Side-chain replacements in a nanobody against dephospho-CoA kinase

The target, a bacterial dephospho-CoA kinase: MKVFGLTGGIATGVTTVAQMFRDLGAIVIEADHIAREAVAPGTEAYQKIVGAFGKKIIGGDGTLDRKSLGELVFRDTTARHRLNAITHTEIRRRILEEVERLRGTNPDVILIIDIPLLLDTTGPEAFNLDGVIVVAAHREQQIERLKARDGLSPEAVEQRLDAQRPSEEKEAEADWVIDNSGSLEETRRQVELLWQELQMR

The starting nanobody: EVQLVESGGGLVQPGGSLRLSCAASDYWDRIYAVGWYRQAPGKGREFVAAISVLGSIEYADSVKGRFTISRDNSKNTVYLQMNSLRAEDTAVYYCAARRLLRPRYEYWGQGTQVTVSS

Backbone model:
Amino acid sequence: MKVFGLTGGIATGVTTVAQMFRDLGAIVIEADHIAREAVAPGTEAYQKIVGAFGKKIIGGDGTLDRKSLGELVFRDTTARHRLNAITHTEIRRRILEEVERLRGTNPDVILIIDIPLLLDTTGPEAFNLDGVIVVAAHREQQIERLKARDGLSPEAVEQRLDAQRPSEEKEAEADWVIDNSGSLEETRRQVELLWQELQMR
Amino acid sequence: EVQLVESGGGLVQPGGSLRLSCAASDYWDRIYAVGWYRQAPGKGREFVAAISVLGSIEYADSVKGRFTISRDNSKNTVYLQMNSLRAEDTAVYYCAARRLLRPRYEYWGQGTQVTVSS
């Protein structure tokens, strides 16, 4: 089994690319899904987060309000580091457990871990990856997608983009780059070409 | 292999203009992006501008508004129009190419000298 990281800047279209890999036969681990489980009500991490950030980040169903928490940590580097310190070890442990489970049951599969902010915070070493794939898009497209998707003000959009490392730096650290600035068909063509290369490994 | 040939360098006075060309003799359809880098004596190589097959364009802050990069697919050529040239633009200018799916420039031309002198 080969294991690759998939990441990109906010609103570059990583989910779209992840689905294209899934359609080709990859198993995709959604790190956000595992992260929600790791901080579900009743977990130690949930209680630590509520203690650190207050009840304002609790949603109506008792789970964490990820939008409010995301807004808080994009504005405040200290808050972001504190959140990461509470959650990082448990999320990493759960991802690695799922990787090992799949290695036992699907030893010949290409496994892709969709890890938001992989190159911004944790680094690829945390997961023993066989390579890192970065999804890229022009800043203007990221702005448009954030406005349309999240209803953010221009100032909030700018703050979210500026909280991340420049896309050019992340691209230089990748093993492969998929450019999602063009048509969906151009993106699919790149995914298909990369898929052929990953299968040869 | 991709072969890149730069041309259009020369001597120009401050405020003048030059147009650099980067022609790819083979494997044009393998090229995703073409970039220009420059190296002044005693300095490291620095990024100037890049253009992708999808029309994505980047400039270094030091050249924004003065330099324009363009692509002519019929001639397998990328151009760098350099206007309002300054003494600090004096360098050897290198063309570089990056393949689809690759994050790094792998192919480099031999360079062309640009000298801005009064």

The site spans the target's strand from W176 to D179, the helix from E185 to E197, and nearby residues including H138, E171 and D175. All structures and binding changes here come from computation, not experiment. Numbering is sequential along each chain, with no antibody scheme. Each candidate makes replacements in the parent, the best binder so far, and is compared with it.

Good or bad for predicted binding: L to S at position 101 with P to L at position 103? In CDR3, L101 lies against target Q190, L193 and L194 and hydrogen-bonds backbone to backbone with V177, while P103 touches target D175. Bad, and no reliable pose emerges. Serine may be too small and polar for that leucine-lined patch.

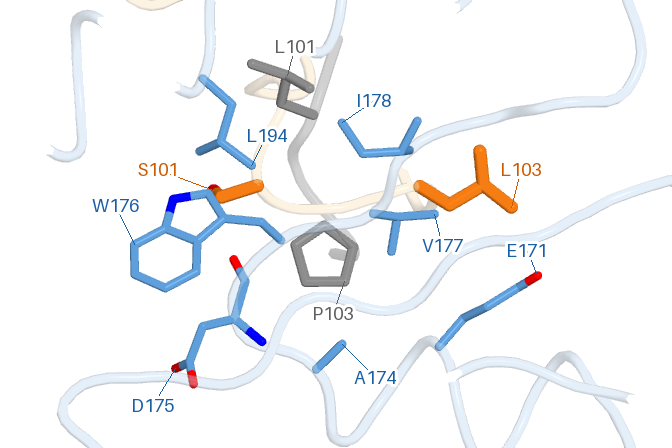
L to S at position 101 and P to L at position 103 near target D175, V177 and L194, with old side chains gray, new ones orange and target residues blue. Dashes in these pictures mark polar contacts in a single prediction; a bond that most other predictions lack is treated as absent in the text.

Suppose we swap Y to H at position 32, S to Q at position 56 and L to M at position 101. Y32 in CDR1 hydrogen-bonds to target D179, S56 in CDR2 to target H138, and L101 covers the leucine patch. Is that a predicted upgrade? No, a downgrade. The binder's placement becomes uncertain, perhaps because separate anchors are disturbed together.

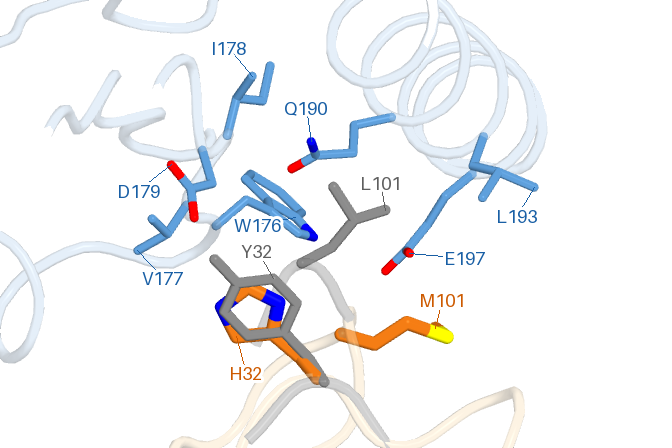
L to M at position 101 and Y to H at position 32, overlaid on the parent's pose near target D179, Q190 and L193.

Would Y to D at position 32, L to F at position 54 and P to A at position 103 be expected to raise or lower binding? Y32 meets target D179, L54 grazes target D179 and E186, and P103 meets target D175. Lower it, most likely. The pose is unresolved, but an aspartate could be repelled by target D179.

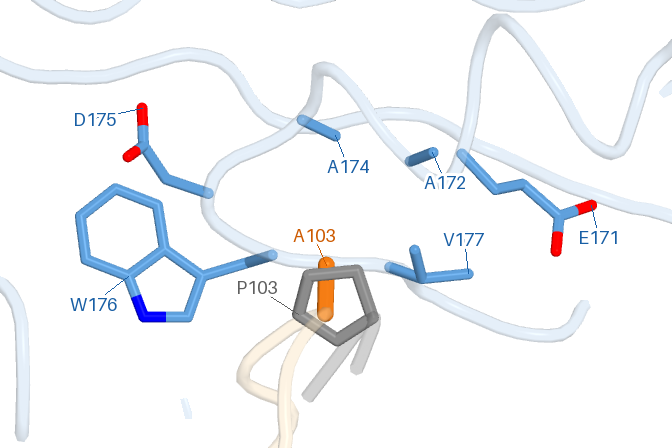
P to A at position 103 near target E171, D175 and V177.

Should V to R at position 53, S to G at position 56 and P to V at position 103 count as a predicted downgrade? V53 has no lasting contact, S56 bonds to target H138, and P103 rests on target D175. Yes, a downgrade, with no dependable pose. Losing serine's hydroxyl or proline's rigidity could each contribute.

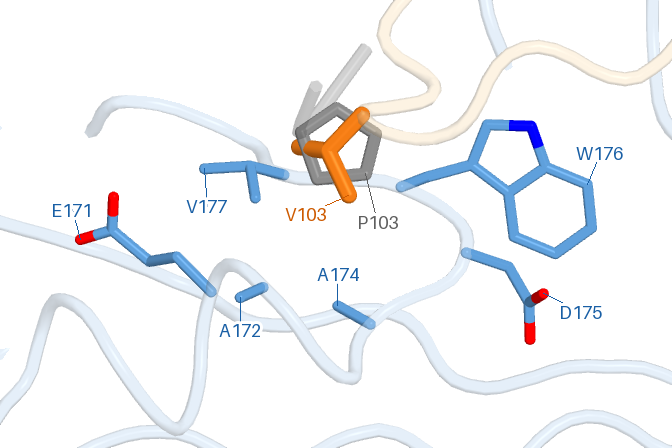
P to V at position 103 near target D175, W176 and V177.

Do the predictions favor making L to G at position 101, R to Y at position 102 and P to G at position 103? L101 and P103 touch the target's leucine patch and D175, and R102 forms a salt bridge with target E197. No, computed binding falls. No clear pose forms; the glycines probably loosen CDR3 while removing packing surface.

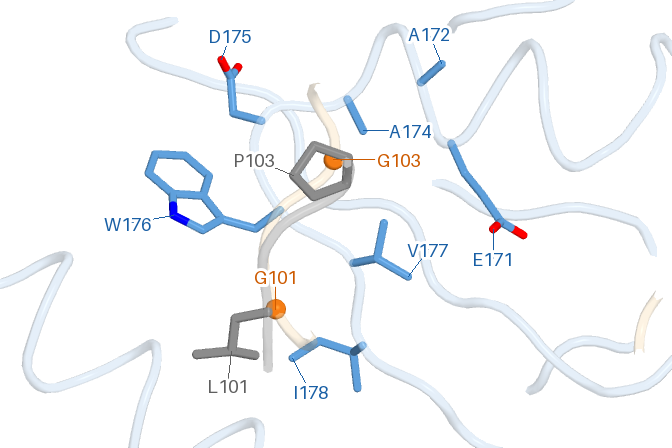
L to G at position 101 and P to G at position 103 beside target D175 to I178.

Before we order S to Y at position 52, a CDR2 residue with no consistent target contact, is it predicted to hurt binding? No, it helps, and this becomes the parent. Y52 makes no lasting contact either, but binder R98 gains a salt bridge with target E171. The effect seems indirect, perhaps through the shape of the loops.

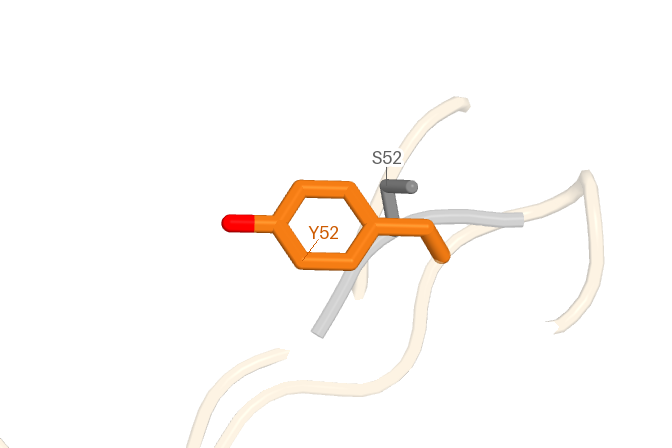
S to Y at position 52, with no target residue close enough to draw.

Good or bad for predicted binding: L to F at position 54, S to T at position 56 and L to S at position 100? L54 now rests on target E186, S56 bonds to target H138, and L100 touches target Q190. Very bad. Without a trustworthy pose the cause is unclear, though both a bulkier 54 and a shorter 100 could spoil the fit against the helix.

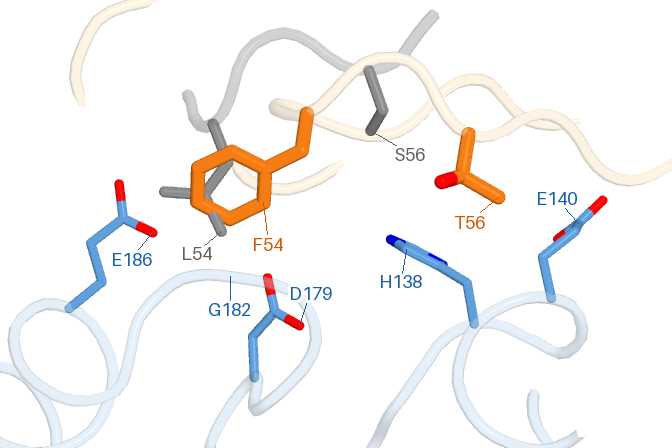
L to F at position 54 and S to T at position 56 near target H138, D179 and E186.

Suppose we swap S to N at position 56 and L to Q at position 100, which meet target H138 and Q190 respectively. Is that a predicted upgrade? No, more of a wash, so the parent stays. N56 keeps the hydrogen bond and nestles against target H138, while Q100 still touches target Q190. These positions apparently tolerate amides that preserve their contacts.

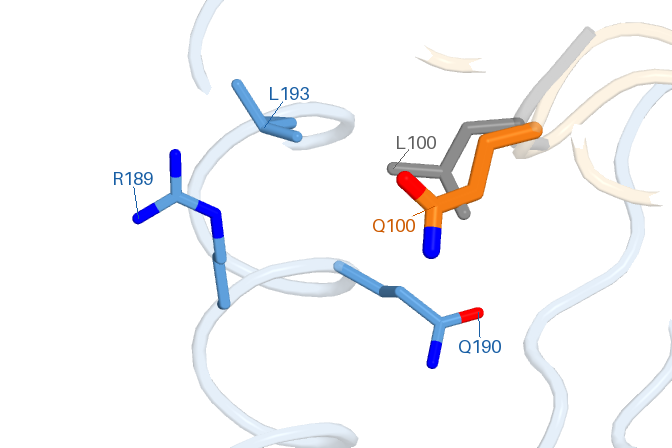
L to Q at position 100 near target R189, Q190 and L193.

Would R to P at position 102 with P to D at position 103 be expected to raise or lower binding? R102 pairs with target E197, and P103 lies on target D175. Lower it sharply, with no credible pose. Removing a positive charge and adding a negative one probably suits this acidic surface poorly, and moving the proline may distort CDR3.

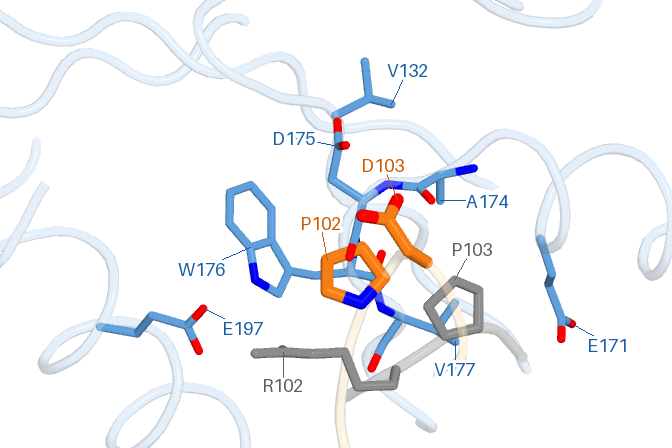
P to D at position 103 and R to P at position 102, overlaid on the parent's pose near target E171, D175 and E197.

Is L to M at position 100, where leucine leans on target Q190, a predicted downgrade? Yes, and this replacement alone leaves the pose uncertain. Glutamine is also unbranched and was tolerated alongside N56, so lost branching is an incomplete explanation.

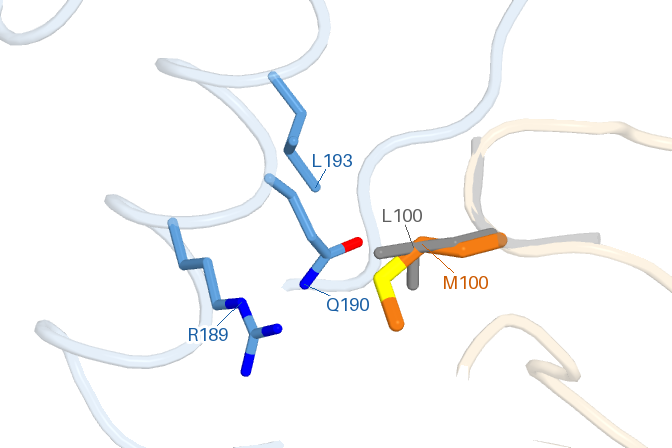
L to M at position 100 near target R189, Q190 and L193.

Do the predictions favor making E to D at position 58 with L to M at position 100? E58 has no regular contact, and L100 meets target Q190. No, computed binding falls, again without a settled pose. M100 could account for this by itself, and D58 brings no evident rescue.

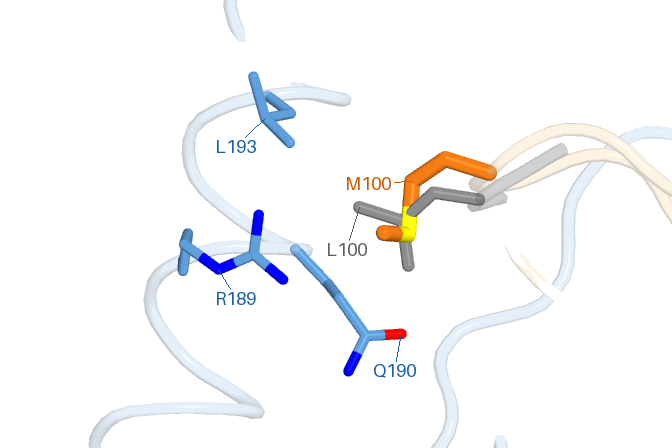
L to M at position 100 beside the target helix bearing R189, Q190 and L193.

Before we order V to I at position 53, G to T at position 55 and L to F at position 101, are they predicted to hurt binding? V53 and G55 lack stable contacts, while L101 meets target V177, Q190, L193 and L194. No, they help, and all three enter the parent. F101 keeps leucine's contacts and adds target W176 and I178, suggesting that the ring better fills the hydrophobic space between strand and helix. I53 only brushes target L193, and T55 makes no lasting contact, though no replacement is tested alone.

The pose also shifts. Binder Y32 gains target Q190, and binder L54 gains target E185 and R189. Binder S56 loses its bond to target H138, and binder R98 and R102 lose their salt bridges to target E171 and E197.

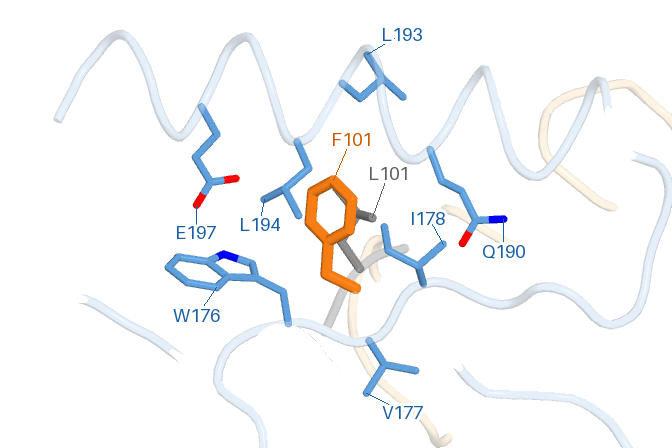
L to F at position 101 among target W176, I178, Q190, L193 and L194.

Good or bad for predicted binding: S to G at position 56, F to L at position 101 and P to A at position 103? S56 now hydrogen-bonds to target E186, F101 sits between the target's strand and helix, and P103 touches target E171 and V177. Very bad, with no reliable pose. Each side chain shrinks, probably costing packing in both loops.

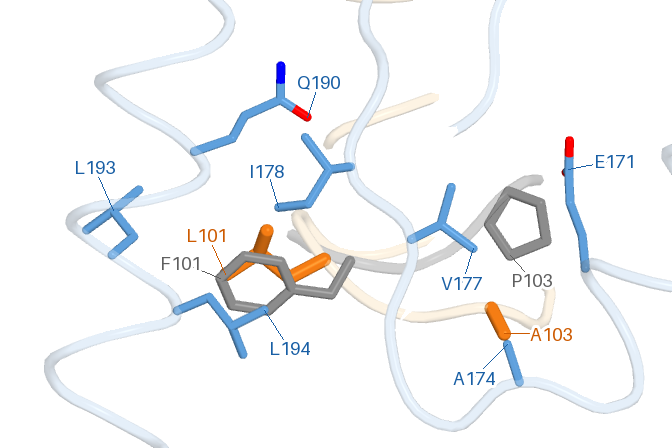
F to L at position 101 and P to A at position 103 near target E171, V177, I178 and L194.

Suppose we swap Y to N at position 32 and F to W at position 101. Y32 contacts target D179 and Q190, and F101 reaches target W176, I178 and the helix. Is that a predicted upgrade? No, a steep downgrade, and the pose becomes doubtful. Tryptophan may overfill the space, or asparagine may fall short of tyrosine's partners.

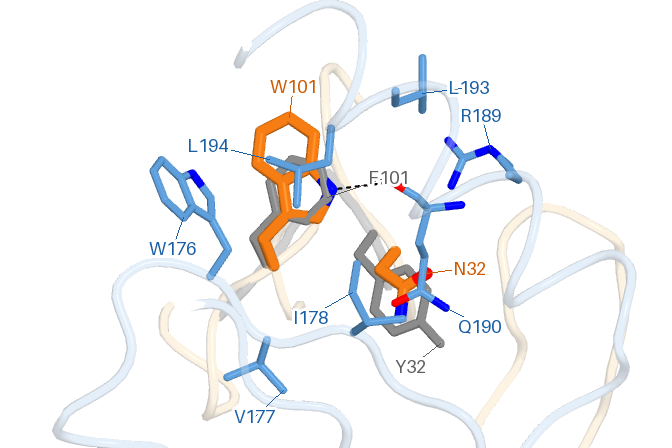
F to W at position 101 and Y to N at position 32 near target W176, I178, Q190 and L193.

Would Y to F at position 32, L to G at position 54 and E to D at position 58 be expected to raise or lower binding? Y32 bonds to target D179, L54 covers target E185, E186 and R189, and E58 skims target H138. Lower it greatly. F32 still touches target D179 and Q190 but lacks the hydroxyl for the hydrogen bond. G54 merely grazes target E186, and D58 has no lasting contact. The lost bond and lost helix packing are both plausible causes.

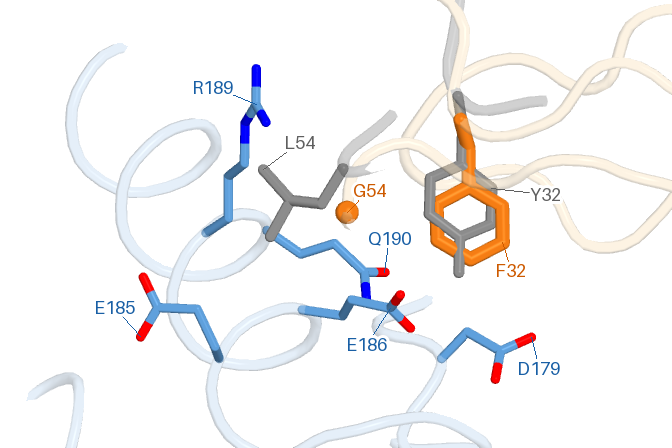
Y to F at position 32 and L to G at position 54 near target D179, E185, E186 and R189.

Should I to L at position 53 with L to I at position 54 count as a predicted downgrade? I53 brushes target L193, and L54 lies on target E185, E186 and R189. No, an upgrade, and both are carried forward. L53 settles against target R189, I54 keeps its helix contacts, and the backbone of binder residues 53, 54 and 55 now hydrogen-bonds to target E186. Changing where these side chains branch seems to seat CDR2 around that glutamate.

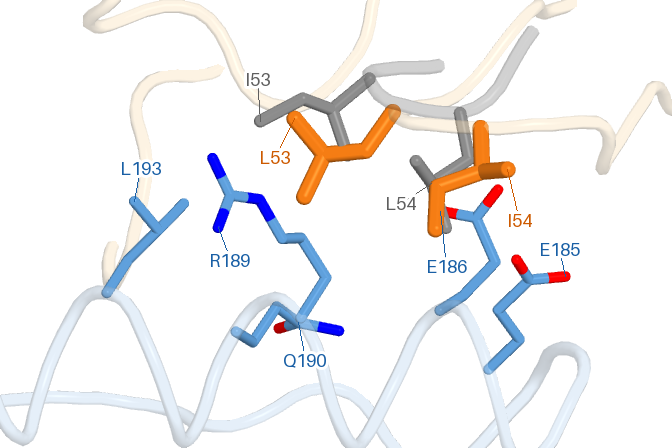
I to L at position 53 and L to I at position 54 near target E185, E186 and R189.

Do the predictions favor making L to I at position 53, E to D at position 58 and L to M at position 100? L53 meets target E186 and R189, E58 skims target H138, and L100 now touches target L193. No, computed binding falls heavily, and no convincing pose remains. M100 was already unfavorable alone, and I53 may also unseat CDR2.

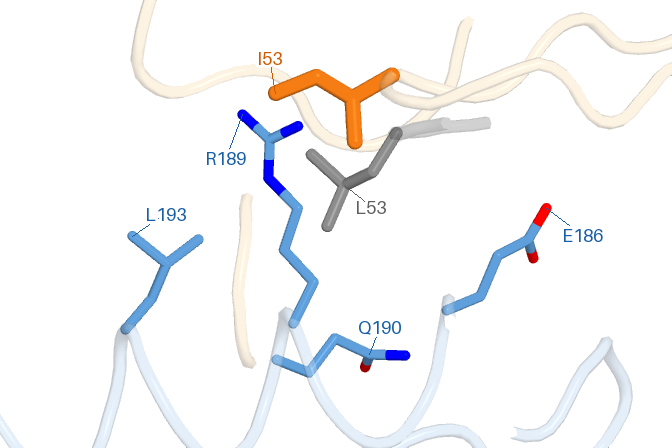
L to I at position 53 near target E186, R189 and L193.

The best design overall carries Y52, L53, I54, T55 and F101. It is predicted to bind far better than the start, with moderate confidence in the interface: EVQLVESGGGLVQPGGSLRLSCAASDYWDRIYAVGWYRQAPGKGREFVAAIYLITSIEYADSVKGRFTISRDNSKNTVYLQMNSLRAEDTAVYYCAARRLFRPRYEYWGQGTQVTVSS

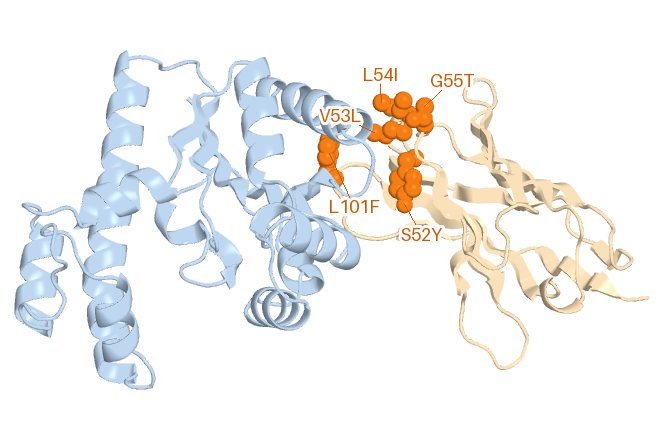
The final complex, with the target pale blue, the binder pale orange and side chains that differ from the start as orange spheres.

The predictions favor phenylalanine at binder position 101, lying among target W176, I178, Q190, L193 and L194 while its backbone bonds to V177. Beside it, they favor L100 against target L193 and P103 against target E171 and V177. Target D179 is served by the hydrogen bond from binder Y32 and a salt bridge from binder R98. In CDR2, they favor aliphatic L53 and I54 against the helix, with the backbone from 53 to 56 hydrogen-bonding to target E186. Binder Y52 appears to help indirectly.

The predictions disfavor methionine at binder position 100. They also argue against replacing Y32 or P103, putting glycine at 54 or 56, and using small side chains or tryptophan at 101, although those replacements appear only in combinations, so their individual costs are uncertain.